A nanobody against an IclR-type helix-turn-helix protein

A tyrosine sits on a loop of our target, the HTH iclR-type domain-containing protein, and the second binding loop of a nanobody gathers around its ring. Nearby, the nanobody's long third loop runs along the edge of a target strand. Every structure and every binding effect we will discuss is computed, with none measured.

Here is the target: MVRKVDQTKINKILEALKKHPEGTYVSQISRETNLAKTTVSYLINTKLKDKIQEIILGEKGLFKILKLKT

And here is the starting nanobody: QVQLVESGGGLVQAGGSLRLSCAVSGRTSSIYVMGWFRQAPGKEREFVATILWRNGFTLYADSVKGRFTISRDTAKNMVFLQMNSLKIEDTALYYCAVALRDSSGSYSRIDLPLYWGQGTQVTVSS

The two are predicted to dock like this:
């Protein structure tokens, strides 16, 4: 069971991702949700991993774009 | 069959400004992300700025935030880098790069290759 506080943050991140079907950045999610970048990254890599597609650009993952799986 | 041509580099005094341009040809209907990278002598190539093609979202390296602005013209398939308040440490070969769309929406991770231009030299003098 996810804690209620975590679920509120998860829902905010999901709403931000739904707004941007072509993809977004952790920094943009952080701005839209008012969550710290580290919190956004943590939840994406743990609680939301199965729902998110990561698009890695360049060798060794120079940067990544996040979107919901279709 | 995608080609990128950078222009606008040159010699400029510290505190000055330059505007870089990059034109993309071939497969332009597939453009997903464009960006600028740079490589100074003796250093690894580093990220400068990117722009998501359809929604215009930007990302900047911390070292250039507030001084550089990436923008795009989707009708002309061009990306620009406005560089203000230039510093000597901005001296580098600046590369334009593009990633093209992939149709694999079900995969958890997709690695997209970057296609690179030839680079345009920016030299900042004191």
């Amino acid at each position: 069971m996810v804690r209620k506080v975590d679920q509120t943050k998860i829902n905010k991140i999901l709403e931000a991702l739904k707004k941007h079907p072509e993809g977004t950045y952790v920094s943009q999610i952080s701005r839209e949700t008012n969550l710290a970048k580290t919190t956004v990254s943590y939840l994406i890599n743990t609680k939301l991993k199965d729902k998110i597609q990561e698009i890695i650009l360049g060798e060794k993952g120079l940067f990544k774009i996040l979107k919901l799986k279709t | 069959q995608v080609q990128l041509v950078e222009s606008g580099g040159g010699l400029v005094q510290a505190g000055g400004s330059l505007r870089l341009s990059c034109a993309v040809s071939g497969r332009t209907s597939s453009i997903y992300v464009m960006g600028w990278f740079r490589q100074a002598p003796g250093k690894e190539r580093e990220f400068v700025a990117t722009i998501l093609w359809r929604n215009g979202f930007t990302l900047y390296a911390d070292s250039v935030k507030g001084r550089f602005t990436i923008s795009r013209d989707t009708a002309k398939n061009m990306v620009f880098l406005q560089m203000n308040s230039l510093k000597i440490e901005d001296t580098a070969l600046y590369y334009c790069a593009v990633a093209l769309r992939d149709s694999s929406g079900s995969y958890s991770r997709i690695d997209l290759p970057l296609y690179w231009g030839q680079g345009t030299q920016v030299t900042v003098s004191s």

Residues are numbered sequentially along each chain, without an antibody numbering scheme. That tyrosine is the target's Y25. Substitutions are always in the nanobody, and each candidate is compared with the parent, the best design up to that point.

We begin with L52I/R101F, which is predicted to leave binding about the same. In CDR2, isoleucine keeps the leucine's contact with target I65 but loses target Y25. In CDR3, phenylalanine trades a salt bridge with target E22 for contact with target I55. Losses and gains may cancel, and we keep the starting design as parent.

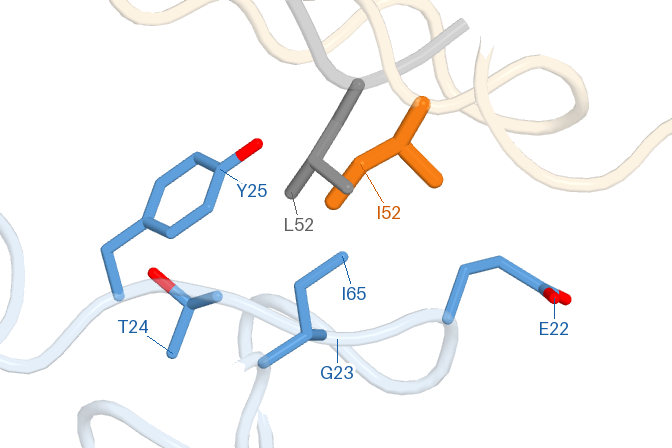
L52I near target Y25 and I65, with the old side chain in gray, the new one in orange and target residues in blue. Only one of the repeated predictions is pictured each time, with dashes for its possible hydrogen bonds; the text follows the consensus of the predictions, so the two can differ.

For R54K/L114M, predicted binding is essentially unchanged. Lysine still lies against target E22, but the salt bridges to it from nanobody positions 54 and 101 both disappear, suggesting that they are dispensable. Methionine covers target L57 and G58 as leucine did. The parent stays.

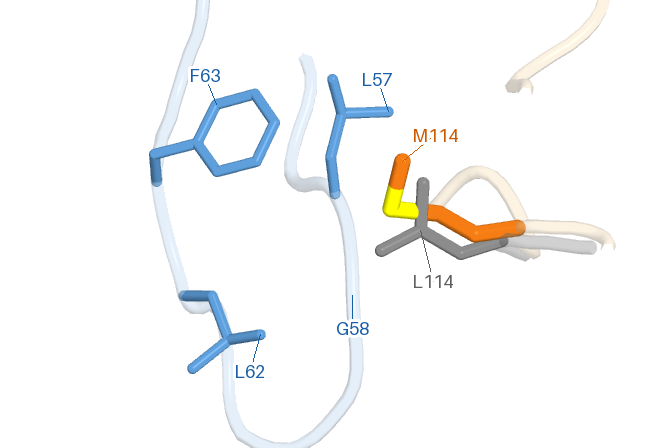
L114M beside target L57, G58 and F63.

The framework substitution L59M also makes little predicted difference. The flexible methionine keeps the contact with target Y25 and reaches target F63 too, but that brings no evident benefit, and it is not carried forward.

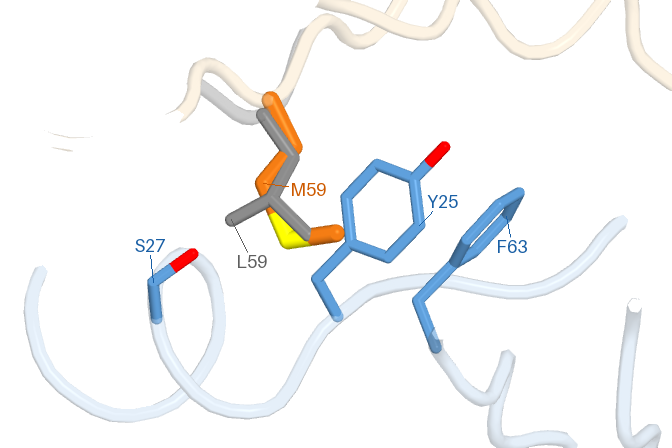
L59M with target Y25 and F63.

With L52P/T58F, binding is predicted to hold level. Proline gives up the leucine's contacts with target Y25 and I65, and phenylalanine makes no lasting contact where threonine only grazed target Y25 and R31. The nanobody's N55 also loses its hydrogen bond to target G23. These CDR2 contacts seem able to give way, though we keep the parent.

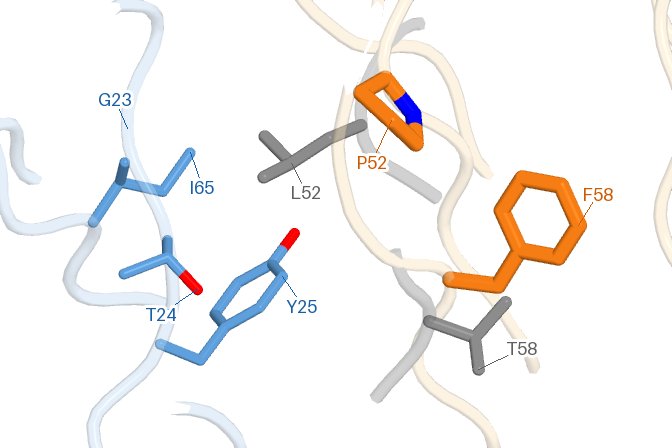
L52P/T58F near target G23, Y25 and I65.

Y32G/D111G is predicted to impair binding severely. The tyrosine in CDR1 lay against target I55 and I65 and hydrogen-bonded to the backbone of target E22, while the aspartate only brushed target I56. With both side chains gone, no reliable binding arrangement emerges. The tyrosine looks like the greater loss, but either glycine could also loosen its loop. We discard the pair.

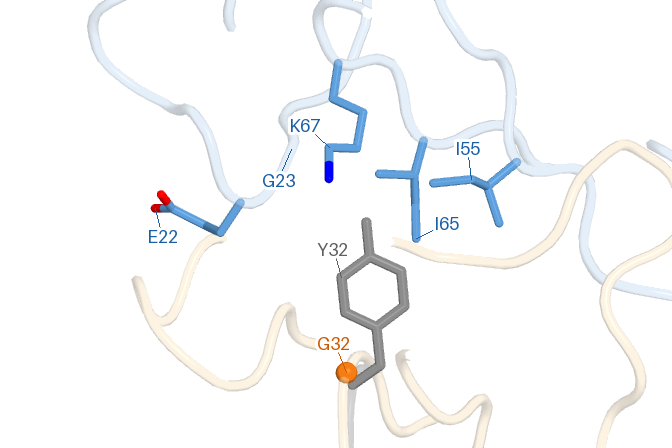
Y32G with target E22, I55 and I65.

Next comes R101N/G105N, predicted to bind about as tightly as the parent. Asparagine at 101 loses the salt bridge to target E22 and only skims target I55. Position 105 shifts its backbone hydrogen bonding from target T70 to target Q53. This stretch of CDR3 appears adaptable, and the parent is unchanged.

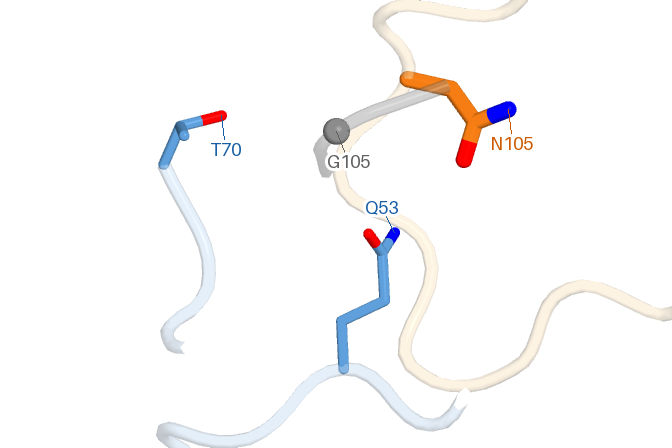
G105N with target Q53 and T70.

The F57D/R101V candidate is predicted to bind far more weakly, and we set it aside. The phenylalanine covered target H20, T24 and Q28, and the arginine paired with target E22; the candidate cannot be placed on the target with confidence. Since position 101 has already tolerated losing its charge, suspicion falls on aspartate, which is costly to bury, although valine is not cleared.

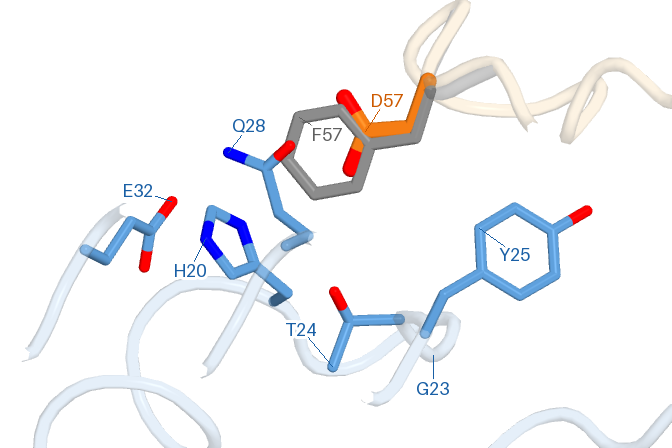
F57D laid onto the parent's pose, near target H20, T24 and Q28.

L114W is predicted to improve binding and becomes the new parent. Leucine touched target L57 and G58, whereas tryptophan rests on target L57 alone. The nanobody's F37 and T50 also lose contact with target L62 and F63, respectively. The contacts do not explain the gain, though a broad ring might cover this hydrophobic spot better or steady the base of CDR3.

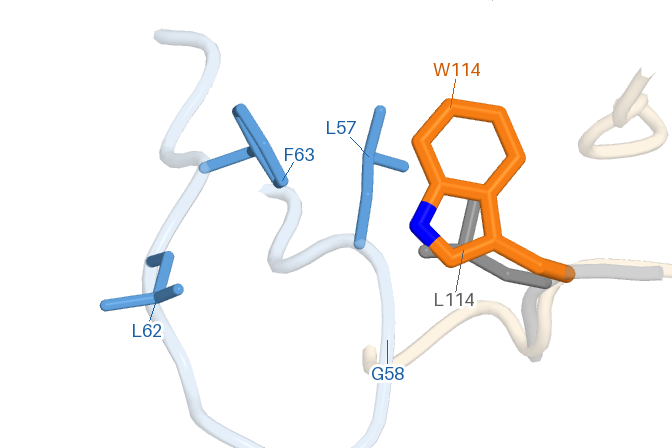
L114W beside target L57, G58 and F63.

L52G, on its own, is predicted to impair binding greatly and is dropped. Leucine lay against target Y25 and I65, and with glycine no dependable complex is found. Remember that proline lost those same contacts in a candidate that held level. So the likelier trouble is that glycine makes CDR2 too flexible or leaves a gap that proline partly fills.

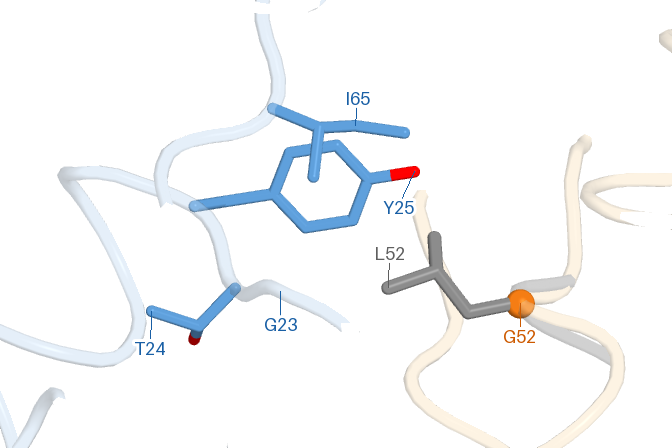
L52G laid onto the parent's pose, near target Y25 and I65.

L59I/W114F leaves predicted binding much as it was. Isoleucine touches target Y25 and F63, as leucine does in this parent. Phenylalanine keeps the tryptophan's contact with target L57 and adds target G58 and F63, while the nanobody's T50 loses its hydrogen bond to target Y25. Either aromatic ring may serve at 114, and we stay with tryptophan.

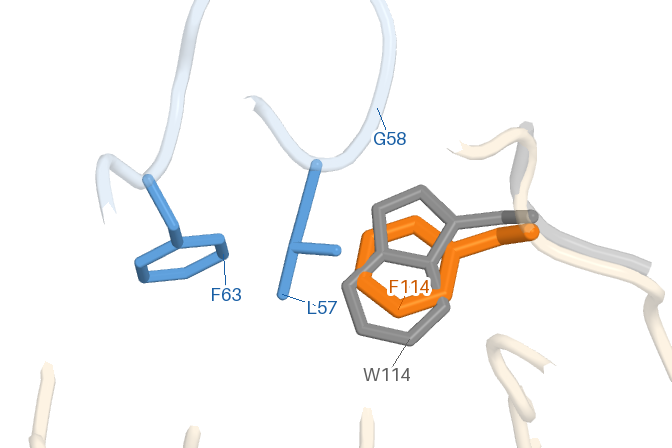
W114F with target L57, G58 and F63.

With L59Y/R109Y, the nanobody is predicted to bind much more weakly. Tyrosine at 59 still meets target Y25 and F63, while tyrosine at 109 rests on target E54 instead of the arginine's partner, target I56. A salt bridge between nanobody E44 and target K60 is lost too. The bulky rings may shift the fit, but we cannot apportion the blame, and neither is kept.

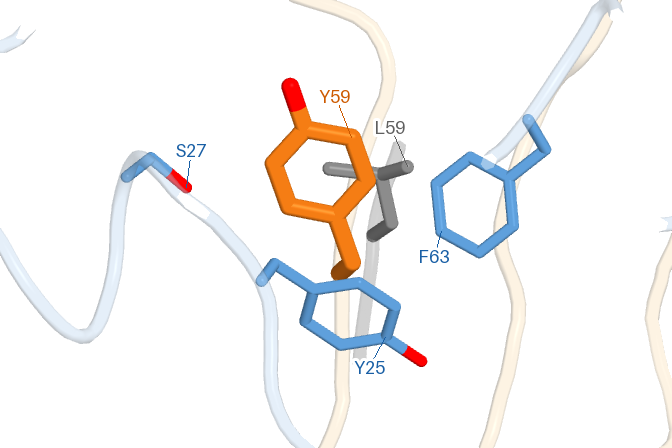
L59Y with target Y25 and F63.

Y32D/G105P is predicted to impair binding sharply, so the parent stands. No trustworthy arrangement remains to inspect. Aspartate would put a negative charge where tyrosine met target I55, I65 and the backbone of the acidic E22. Proline stiffens the chain and lacks an amide hydrogen, at a position whose backbone bonded to target T70. Either could be responsible.

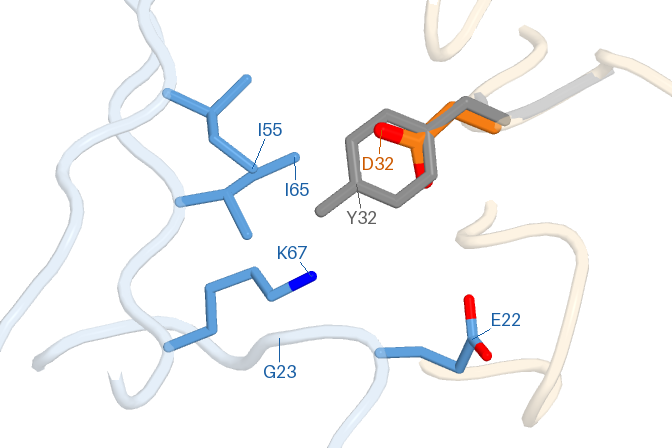
Y32D laid onto the parent's pose, near target E22, I55 and I65.

For Y32M/R54H, the prediction is no appreciable change, and neither substitution is adopted. Methionine loses the tyrosine's hydrogen bond but preserves its contacts with target I55 and I65. Histidine stays against target E22 without the arginine's salt bridge. Set beside the glycine and aspartate candidates, this suggests that hydrophobic bulk matters more at 32 than the hydroxyl does.

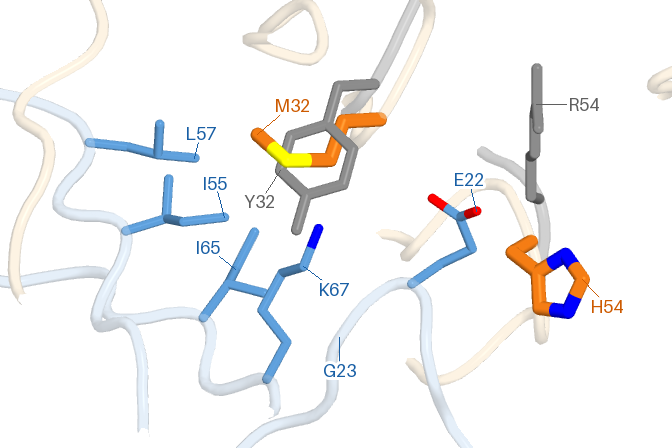
Y32M/R54H with target E22, I55 and I65.

N55T/Y107E is predicted to bind more tightly, and both substitutions join the parent. Threonine exchanges the asparagine's hydrogen bond to the backbone of target G23 for contact with target E22. Glutamate keeps the backbone hydrogen bond that tyrosine made to target Q53. Around them, nanobody L52 moves from target I65 to E22, and nanobody F57 gains target Y25. CDR2 may sit better, or the negative charge may suit this lysine-rich target; the pair does not separate these ideas.

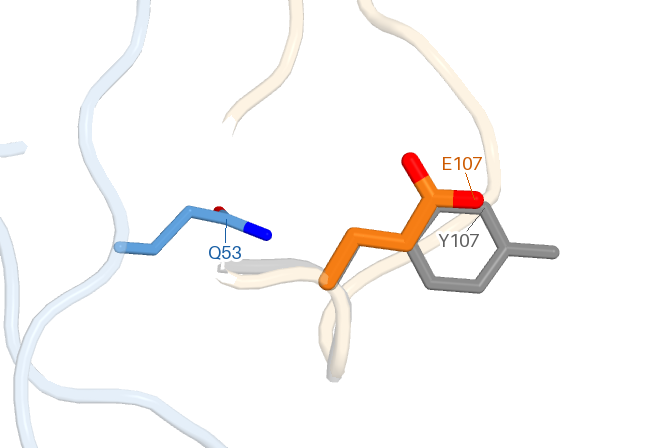
Y107E next to target Q53.

Now take F57L/D111F, which is predicted to improve binding and becomes the parent in turn. In the previous parent, phenylalanine at 57 touched target Y25 and Q28; leucine keeps these and reaches target H20 and T24 as well. At 111, phenylalanine replaces a charged group against the hydrophobic target I56. Both are plausible gains in fit, but neither is tested alone.

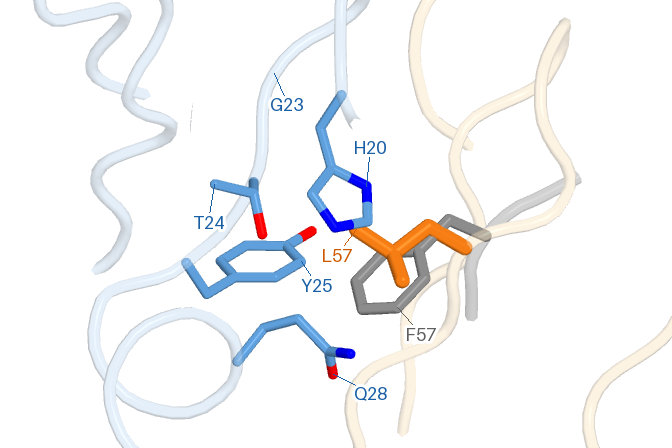
F57L with target H20, T24, Y25 and Q28.

S108P/F111L is predicted to have little effect on binding. Proline loses the serine's hydrogen bond to target K69 but keeps the backbone pairing with target E54. Leucine only grazes target I56, G58 and E59, where phenylalanine sat against I56. The surviving backbone pairing may be what counts, and we retain the parent.

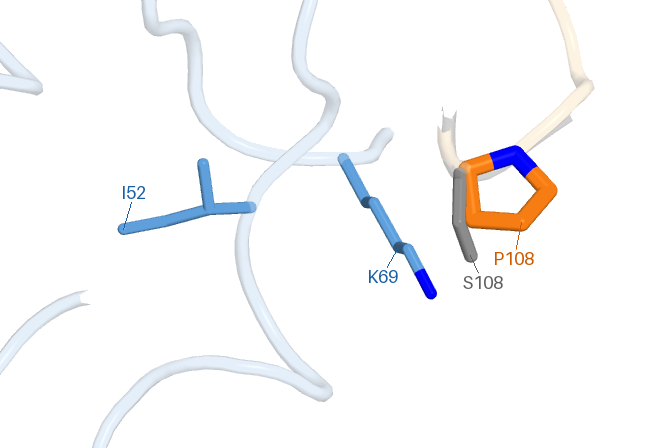
S108P near target I52 and K69.

L52P/L112D is predicted to bind far more weakly and is rejected. The leucine at 52 touched target E22, G23 and Y25. The one at 112 lay against target I55 and L57 while its backbone bonded to target I56 and G58. The candidate has no convincing placement. Proline at 52 was tolerated in an earlier parent, so a charge pressed into the hydrophobic patch at 112 is the likelier cause, though that remains an inference.

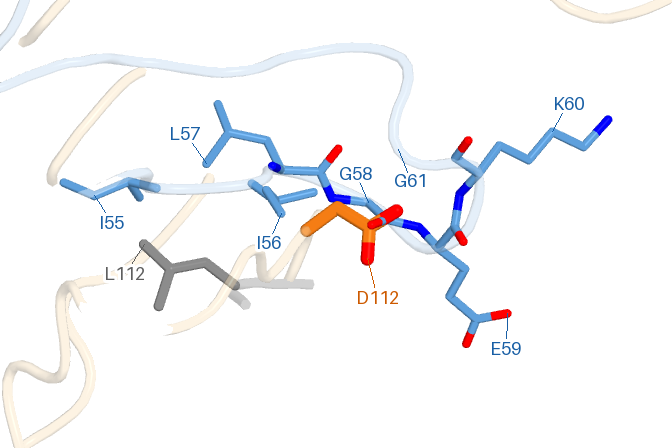
L112D laid onto the parent's pose, near target I55, I56, L57 and G58.

Our best design therefore carries N55T/F57L/Y107E/D111F/L114W. It is predicted to bind far more tightly than the starting nanobody, with a confidently modelled interface.

Its sequence is: QVQLVESGGGLVQAGGSLRLSCAVSGRTSSIYVMGWFRQAPGKEREFVATILWRTGLTLYADSVKGRFTISRDTAKNMVFLQMNSLKIEDTALYYCAVALRDSSGSESRIFLPWYWGQGTQVTVSS

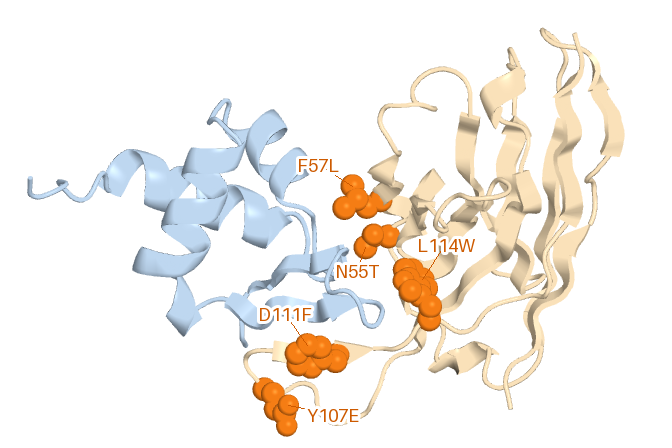
The whole final complex, with the target in pale blue, the nanobody in pale orange and side chains that differ from the start as orange spheres.

So what does this target want? The predictions favor a CDR3 that pairs backbone to backbone with target E54, I56 and G58, through nanobody positions 108, 110 and 112. They favor hydrophobic cover around that strand: tyrosine or methionine at nanobody position 32 against target I55 and I65, leucine at 112 against target I55 and L57, and an aromatic ring at 114 over target L57, where tryptophan gives the one gain traceable to a single substitution. Nanobody F37 and F47 meet target F63, though neither was varied.

Around target Y25, the predictions favor leucine at nanobody positions 52 and 57 and a medium-sized hydrophobic side chain at 59. Threonine at 55 with glutamate at 107, and phenylalanine at 111 with leucine at 57, are supported as pairs. Salt bridges to target E22 appear optional.

The clearest thing to avoid is glycine at nanobody position 52. On the evidence of paired substitutions, the predictions also weigh against glycine at 32, aspartate at 32, 57 or 112, and tyrosines together at 59 and 109. Above all, they favor keeping the strand paired and its hydrophobic neighbors covered by uncharged side chains.